# Reshaping a nanobody against a HigB family toxin

The target was a type II toxin-antitoxin system HigB family toxin from Cyanophyceae, possibly a single domain of it: MELRRKAQLRKDAGKHGDTKKVIESWIEVIDNSDWNDITKVRETYPSADYVNGKTVFNIKGNSYRLITIIDYSLKLVVYVTFLTHADYDKYQF

The starting binder was a 114-residue nanobody, numbered sequentially here rather than by an antibody scheme: DVQLQESGGGLVQAGGSLRLSCAASGSVSSLLIMGWWRQAPGKEREFVARINRKGKIYLADSVKGRFTISIDSAENTLALQMNRLKPEDTAVYYCFALDDDEYWGQGTQVTVSS

This is the structural model for those sequences.
Amino acid sequence: MELRRKAQLRKDAGKHGDTKKVIESWIEVIDNSDWNDITKVRETYPSADYVNGKTVFNIKGNSYRLITIIDYSLKLVVYVTFLTHADYDKYQF
Amino acid sequence: DVQLQESGGGLVQAGGSLRLSCAASGSVSSLLIMGWWRQAPGKEREFVARINRKGKIYLADSVKGRFTISIDSAENTLALQMNRLKPEDTAVYYCFALDDDEYWGQGTQVTVSS
């Protein structure tokens, strides 16, 4: 998959002291992935969910949500925003 | 920058049809995805449809068989044909576009009366 907006993801997640390793691991997985659908995503990230046209990843268990748009035919992952669990409850897709 | 302008909203009876249009202007050659989201009063914004630059279409289950999405690349105009409209389709419909950034229109009201 091609991951877009990596610099913005690192900046947003970097505001939280406990995310650096898990975000770099997530980026590495995306860069080396070739997913055809959400079922394939869930083989690596079982809690990944498709909500209102976006794909949501859980980061550090329930602590954070990483919001993306994934287009499987373009092999594209676009980083949208990085949220705490509390902020996710208020997020408008 | 990309600017989006919706049109075609209005009042229609249940079972009727409407066609929404979204004109895109600005740096449109870099757009990867265009689509429609909607928001009913007191509800979360809901995905309706999107189309990517290869012409692949994605529809929400609630609108499959009733709604059709298309793009006129010559005019950079996204269209949503809405058939067999139901009262639950009542919402503000937002045009959406994506390159590295998200772009949203101001929305157009669709009201389906019984």

The site lay across the toxin's strands, where hydrophobic Ile69, Leu76 and Val78 sat among charged Arg4 and Asp71. Helical Ser73 and Leu74 and a loop carrying Asn52 and Gly53 bordered it. Every structure and binding effect described here was computed, not measured.

A script made each design by placing replacements in the reference, meaning the best design so far. The starting nanobody was the first reference.

## The polar contacts at Asp71 and Arg4

The first design was N52H+D100K. In the binder's CDR2, Asn52 had hydrogen-bonded to target Asp71 and Ser73 and rested against Leu74. In CDR3, Asp100 had formed a salt bridge with target Arg4 and a backbone hydrogen bond with Arg5. The design scored far below the reference, and the model could not place it reliably. A lysine facing arginines may have been repelled, and histidine may have fitted the asparagine's place poorly.

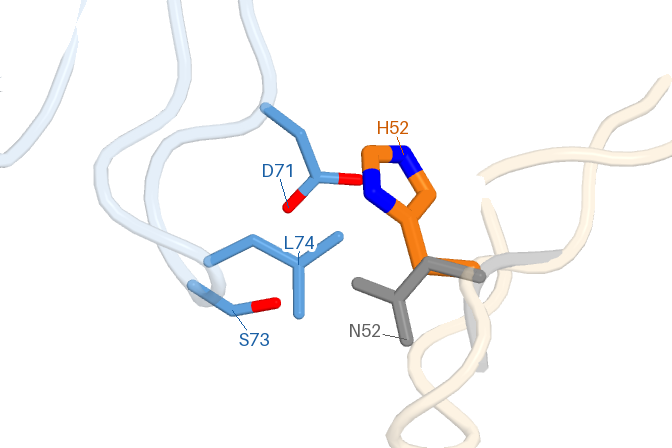
N52H overlaid on the earlier pose near target Asp71, Ser73 and Leu74, with the old side chain gray, the new one orange and target residues blue. Each close-up shows one of several predicted models, with close polar atoms joined by dashes; some don't hold up in repeat predictions, and the text doesn't count them.

L32Y+N52Y replaced the same asparagine along with CDR1's Leu32, which had leaned on target Leu76. By the model, this design was far less likely to bind. No dependable pose emerged, so crowding by the larger rings was only a guess.

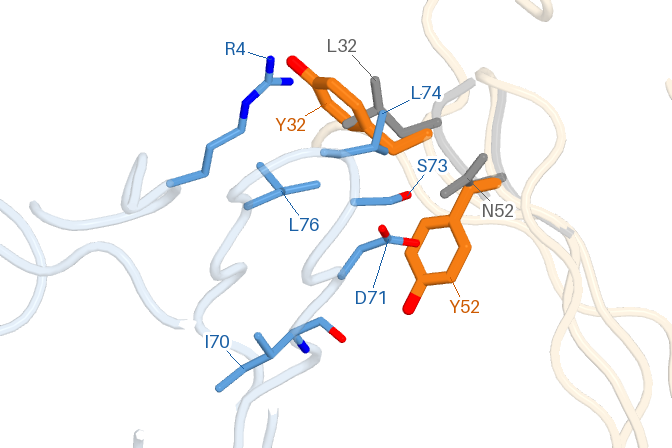
L32Y+N52Y overlaid on the earlier pose, among target Arg4, Asp71, Ser73, Leu74 and Leu76.

In I33N+D100Y, the binder exchanged CDR1's Ile33, which had lain against target Asp71, and Asp100, the partner of target Arg4. The result scored far below the reference, again with an uncertain pose. Losing the acid was a plausible cause, though inseparable from the change at 33.

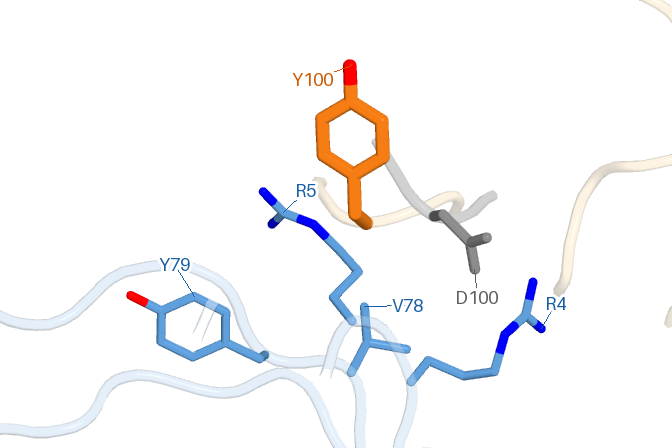
D100Y beside target Arg4, Arg5 and Val78.

## Across the face of the strands

K56V+F96Y changed CDR2's Lys56, which had touched target Ser73, and CDR3's Phe96, which had covered target Ile69. It scored above the reference, and both replacements were carried forward. Each new side chain kept its predecessor's partner, while binder Glu102 gained contact with target Val80 and binder Ile33 eased away from Asp71. Tyrosine preserved a ring over Ile69, but the contacts did not reveal which replacement helped.

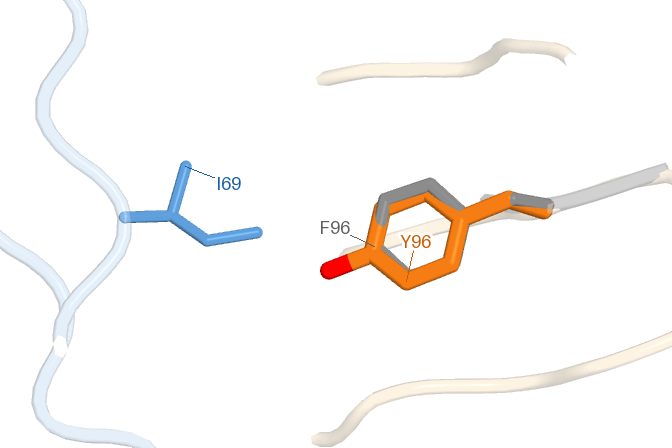
F96Y next to target Ile69.

Next came K54D+Y58T, both in CDR2. Binder Lys54 had packed against target Leu74, and Tyr58 had hydrogen-bonded to target Asp71. The model rated this design far less likely to bind. The new aspartate only grazed Leu74, and the threonine only brushed target Tyr50. Binder Arg50 also lost its salt bridge to Asp71 and its hydrogen bond to the Ile70 backbone, suggesting that the disturbance spread through CDR2.

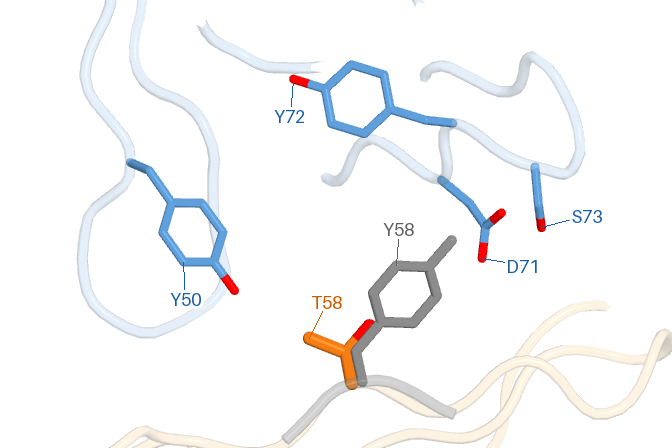
Y58T with target Tyr50, Asp71, Tyr72 and Ser73.

Y58I+L98Q replaced that same tyrosine and CDR3's Leu98, which had nestled against target Ile69 and Val78. It scored far below the reference and had no trustworthy pose. A polar glutamine probably suited those greasy neighbors poorly, although isoleucine also gave up the hydrogen bond to Asp71.

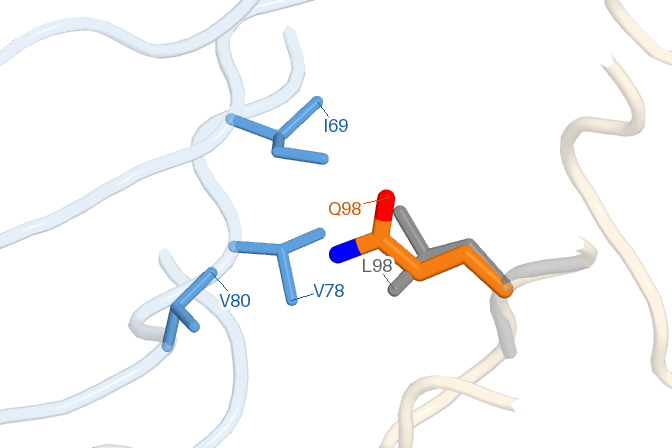
L98Q overlaid on the earlier pose, by target Ile69, Val78 and Val80.

## The hydrophobic patch around Leu76 and Val78

L32W altered only the binder leucine that had touched target Leu76. This design was more likely to bind, by the model, and became the reference. Trp32 kept Leu76 and also reached target Leu74 and Arg4, while binder Asp100 settled against Arg4. The broad indole ring probably covered surface that leucine could not span.

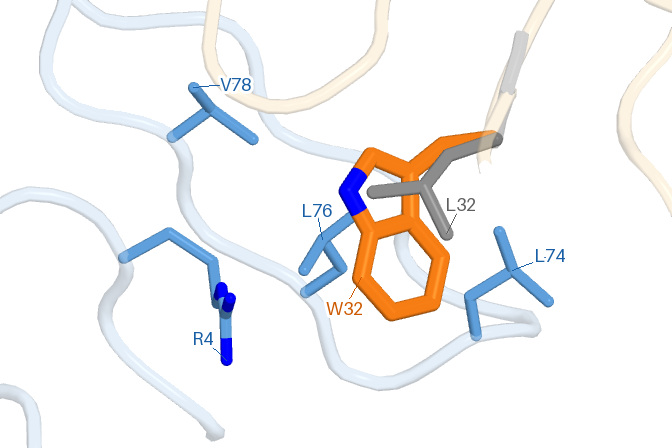
L32W among target Arg4, Leu74, Leu76 and Val78.

I33L+I98 isomer swaps followed in the design I33L+L98I. Binder Ile33 had been only lightly in touch with target Ile69 and Asp71, whereas Leu98 had packed against Ile69 and Val78. The pair scored far below the reference. Leu33 stayed marginal, and Ile98 held Val78 but lost Ile69. The bridge from binder Arg50 to Asp71 vanished too, as did Trp32's contact with Leu74. Shape apparently mattered even when size and hydrophobicity were unchanged.

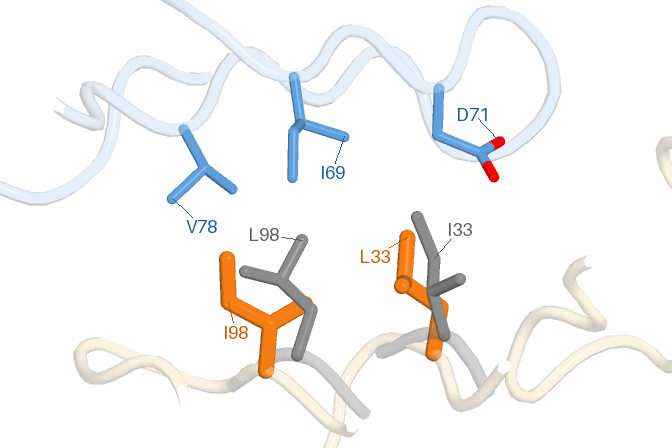
I33L+L98I facing target Ile69, Asp71 and Val78.

W32Y+Y96V exchanged the binder tryptophan lying over target Arg4, Leu74 and Leu76, and the tyrosine over target Ile69. Predicted binding became far less likely. Tyr32 hydrogen-bonded to Arg4 and touched Leu76 and Val78 but missed Leu74, and Val96 made no lasting contact. The new hydrogen bond seemingly could not offset the lost packing.

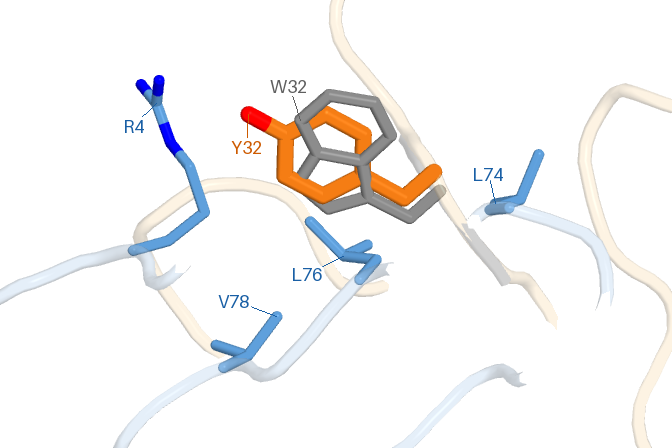
W32Y with target Arg4, Leu74, Leu76 and Val78.

## CDR2 and its neighbors

I33A+R50E combined a change at the lightly engaged binder Ile33 with one at Arg50, which had bound target Asp71 and the Ile70 backbone. The design scored far below the reference. Ala33 had no stable partner, binder Tyr96 left Ile69, and Glu50 placed a negative charge beside Asp71. Turning attraction into repulsion was the likeliest explanation.

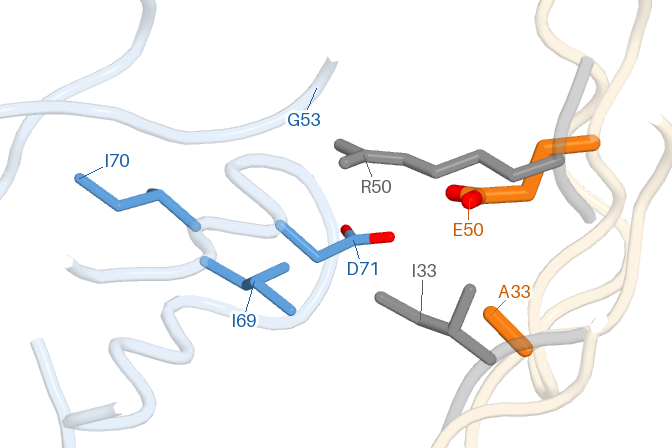
I33A+R50E near target Gly53, Ile69, Ile70 and Asp71.

L31F+Y58E involved CDR1's Leu31 and CDR2's Tyr58, neither of which held a persistent target contact in the current reference. The model judged it more likely to bind, and it took over as the reference. Phe31 remained unengaged, but Glu58 hydrogen-bonded to and packed against target Tyr50. In the binder's framework, Phe47 gained a backbone hydrogen bond to target Asn52, and Trp104 met target Phe93. Glutamate may have offered reach and a hydrogen-bond acceptor that the earlier threonine and isoleucine could not match, though Phe31 could have contributed indirectly.

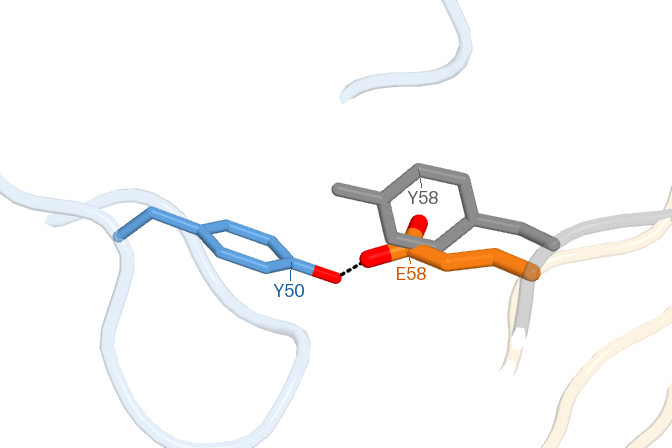
Y58E beside target Tyr50.

With N52Y+R53Y, the changes fell on binder Asn52, the partner of target Asp71 and Ser73, and Arg53, which had rested on target Leu74. This design scored below the reference. The pose shifted: Tyr52 lay across target Ile69, Asp71, Leu76 and Val78 and bonded to the Ile70 backbone, while Tyr53 hydrogen-bonded to Arg4. Binder Trp32 lost Leu74 and Leu76, so the new contacts seemed to come at the expense of a better arrangement.

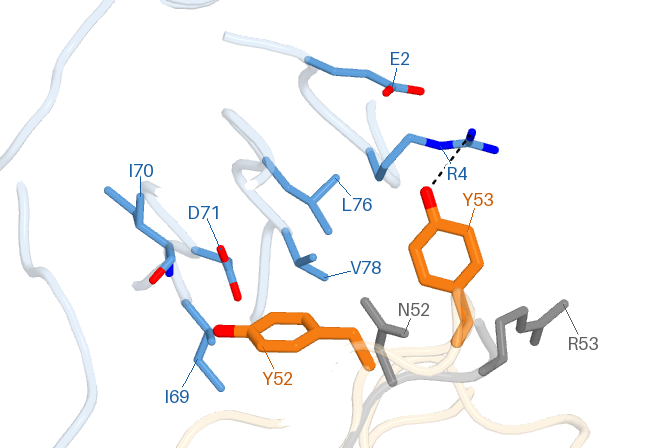
N52Y+R53Y with the old binder overlaid on the new pose, near target Arg4, Ile69, Asp71, Leu76 and Val78.

## The loops facing Arg4, Asp71 and Leu74

N52K+D100M revisited binder Asn52, bonded to target Asp71 and Ser73, and Asp100, bonded to target Arg4 and Arg5. By the model it was far less likely to bind, and its placement was unresolved. Lysine might have paired with Asp71 in principle, but it was perhaps too long, and methionine could form no salt bridge.

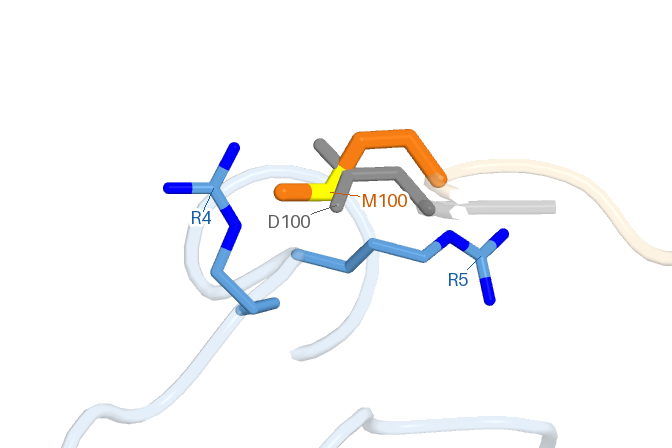
D100M overlaid on the earlier pose, next to target Arg4 and Arg5.

D99V changed a CDR3 aspartate that had scarcely reached target Val78. It scored below the reference. Val99 found no regular partner, binder Asp100 lost its packing against Arg4 and Arg5, and Trp32 lost Leu74. Asp99 may therefore have helped by holding the loop in shape for its neighbors.

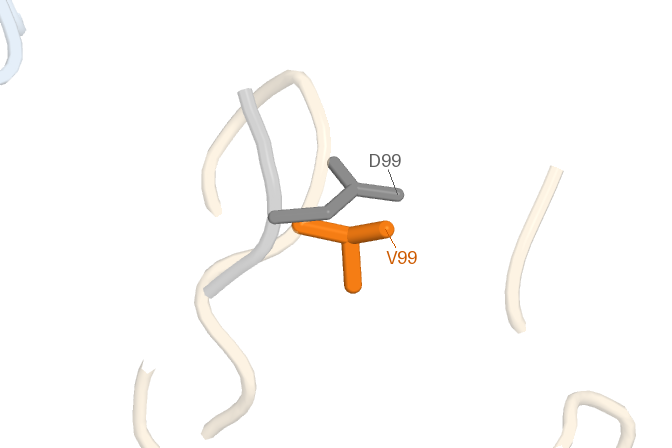
D99V, with no target residue near enough to be drawn.

R50L+N52M replaced binder Arg50 and Asn52, both of which had made polar bonds to target Asp71. The design came out far less likely to bind in the model. The binder moved, leaving Leu50 on target Ile69 and Met52 in faint contact, and Trp32 came off Leu74 and Leu76. Hydrophobic side chains presumably could not satisfy the target's carboxylate.

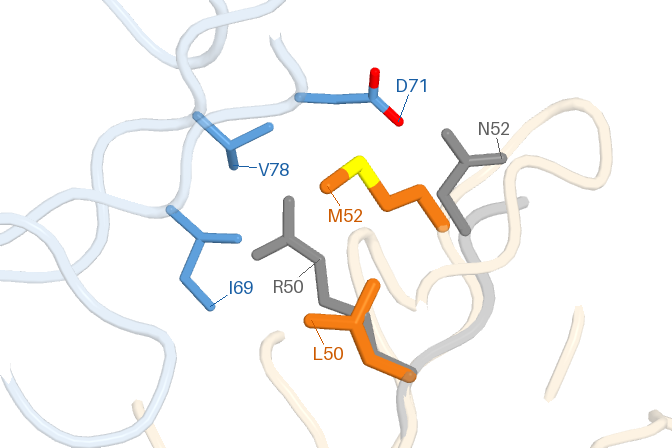
R50L+N52M with the old binder overlaid on the new pose, by target Ile69, Asp71 and Val78.

W32V changed only the binder tryptophan, which in this reference lay against target Leu74 and Leu76. It scored below the reference. Val32 retained just Leu76, binder Asp100 stopped packing on target Arg4, and binder Arg53 sat close to that like charge. As with the original leucine, a smaller side chain appeared to leave the patch partly uncovered.

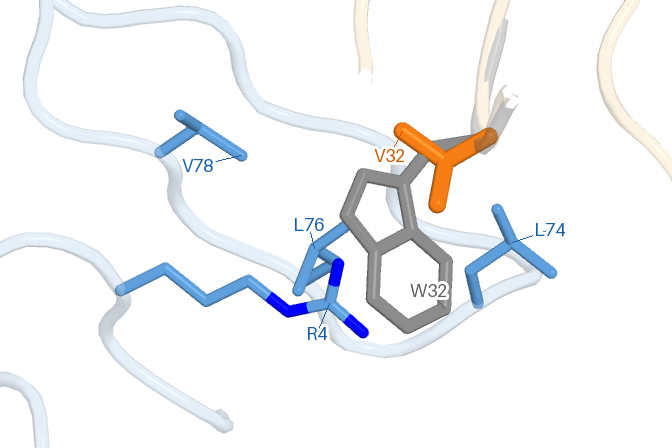
W32V among target Arg4, Leu74, Leu76 and Val78.

## What this surface asked of a binder

The best design was L31F+L32W+K56V+Y58E+F96Y, which scored far above the start and had a confidently predicted interface: DVQLQESGGGLVQAGGSLRLSCAASGSVSSFWIMGWWRQAPGKEREFVARINRKGVIELADSVKGRFTISIDSAENTLALQMNRLKPEDTAVYYCYALDDDEYWGQGTQVTVSS

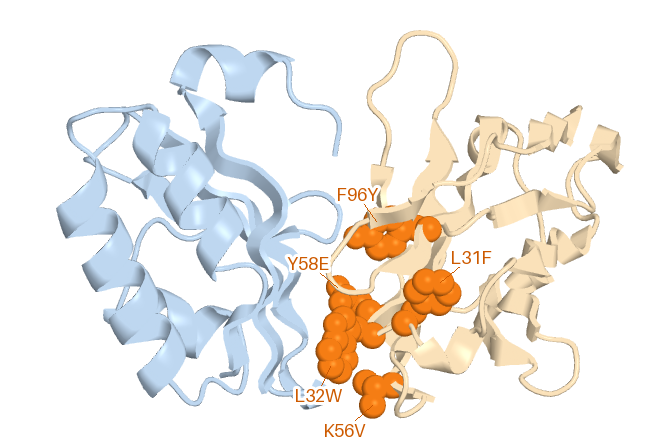
The final complex, with the target pale blue, the binder pale orange and side chains that differ from the start as orange spheres.

The predictions favored a large aromatic side chain at binder position 32, with tryptophan spanning target Leu74 and Leu76. They also favored keeping Leu98 against target Ile69 and Val78, and an aromatic ring at 96. Only positions 32 and 99 were tested alone, so the other preferences were less certain.

Among polar contacts, the model preferred binder Arg50 and Asn52 around target Asp71, Asp100 against target Arg4 and Arg5, and Glu58 beside target Tyr50. Binder Arg53 and Lys54 flanked Leu74, while Asp101 and Glu102 formed salt bridges with target Arg5 and Lys54, respectively. The binder's framework residues Trp37, Arg45 and Phe47 held target Asn52, and Trp104 met Phe93, though none of these was varied.

The predictions argued against shrinking binder residue 32, putting an acid or a hydrophobe at 50, enlarging Asn52, reshaping Leu98 or removing the acid at 100. They also favored keeping Asp99, even though it hardly met the target.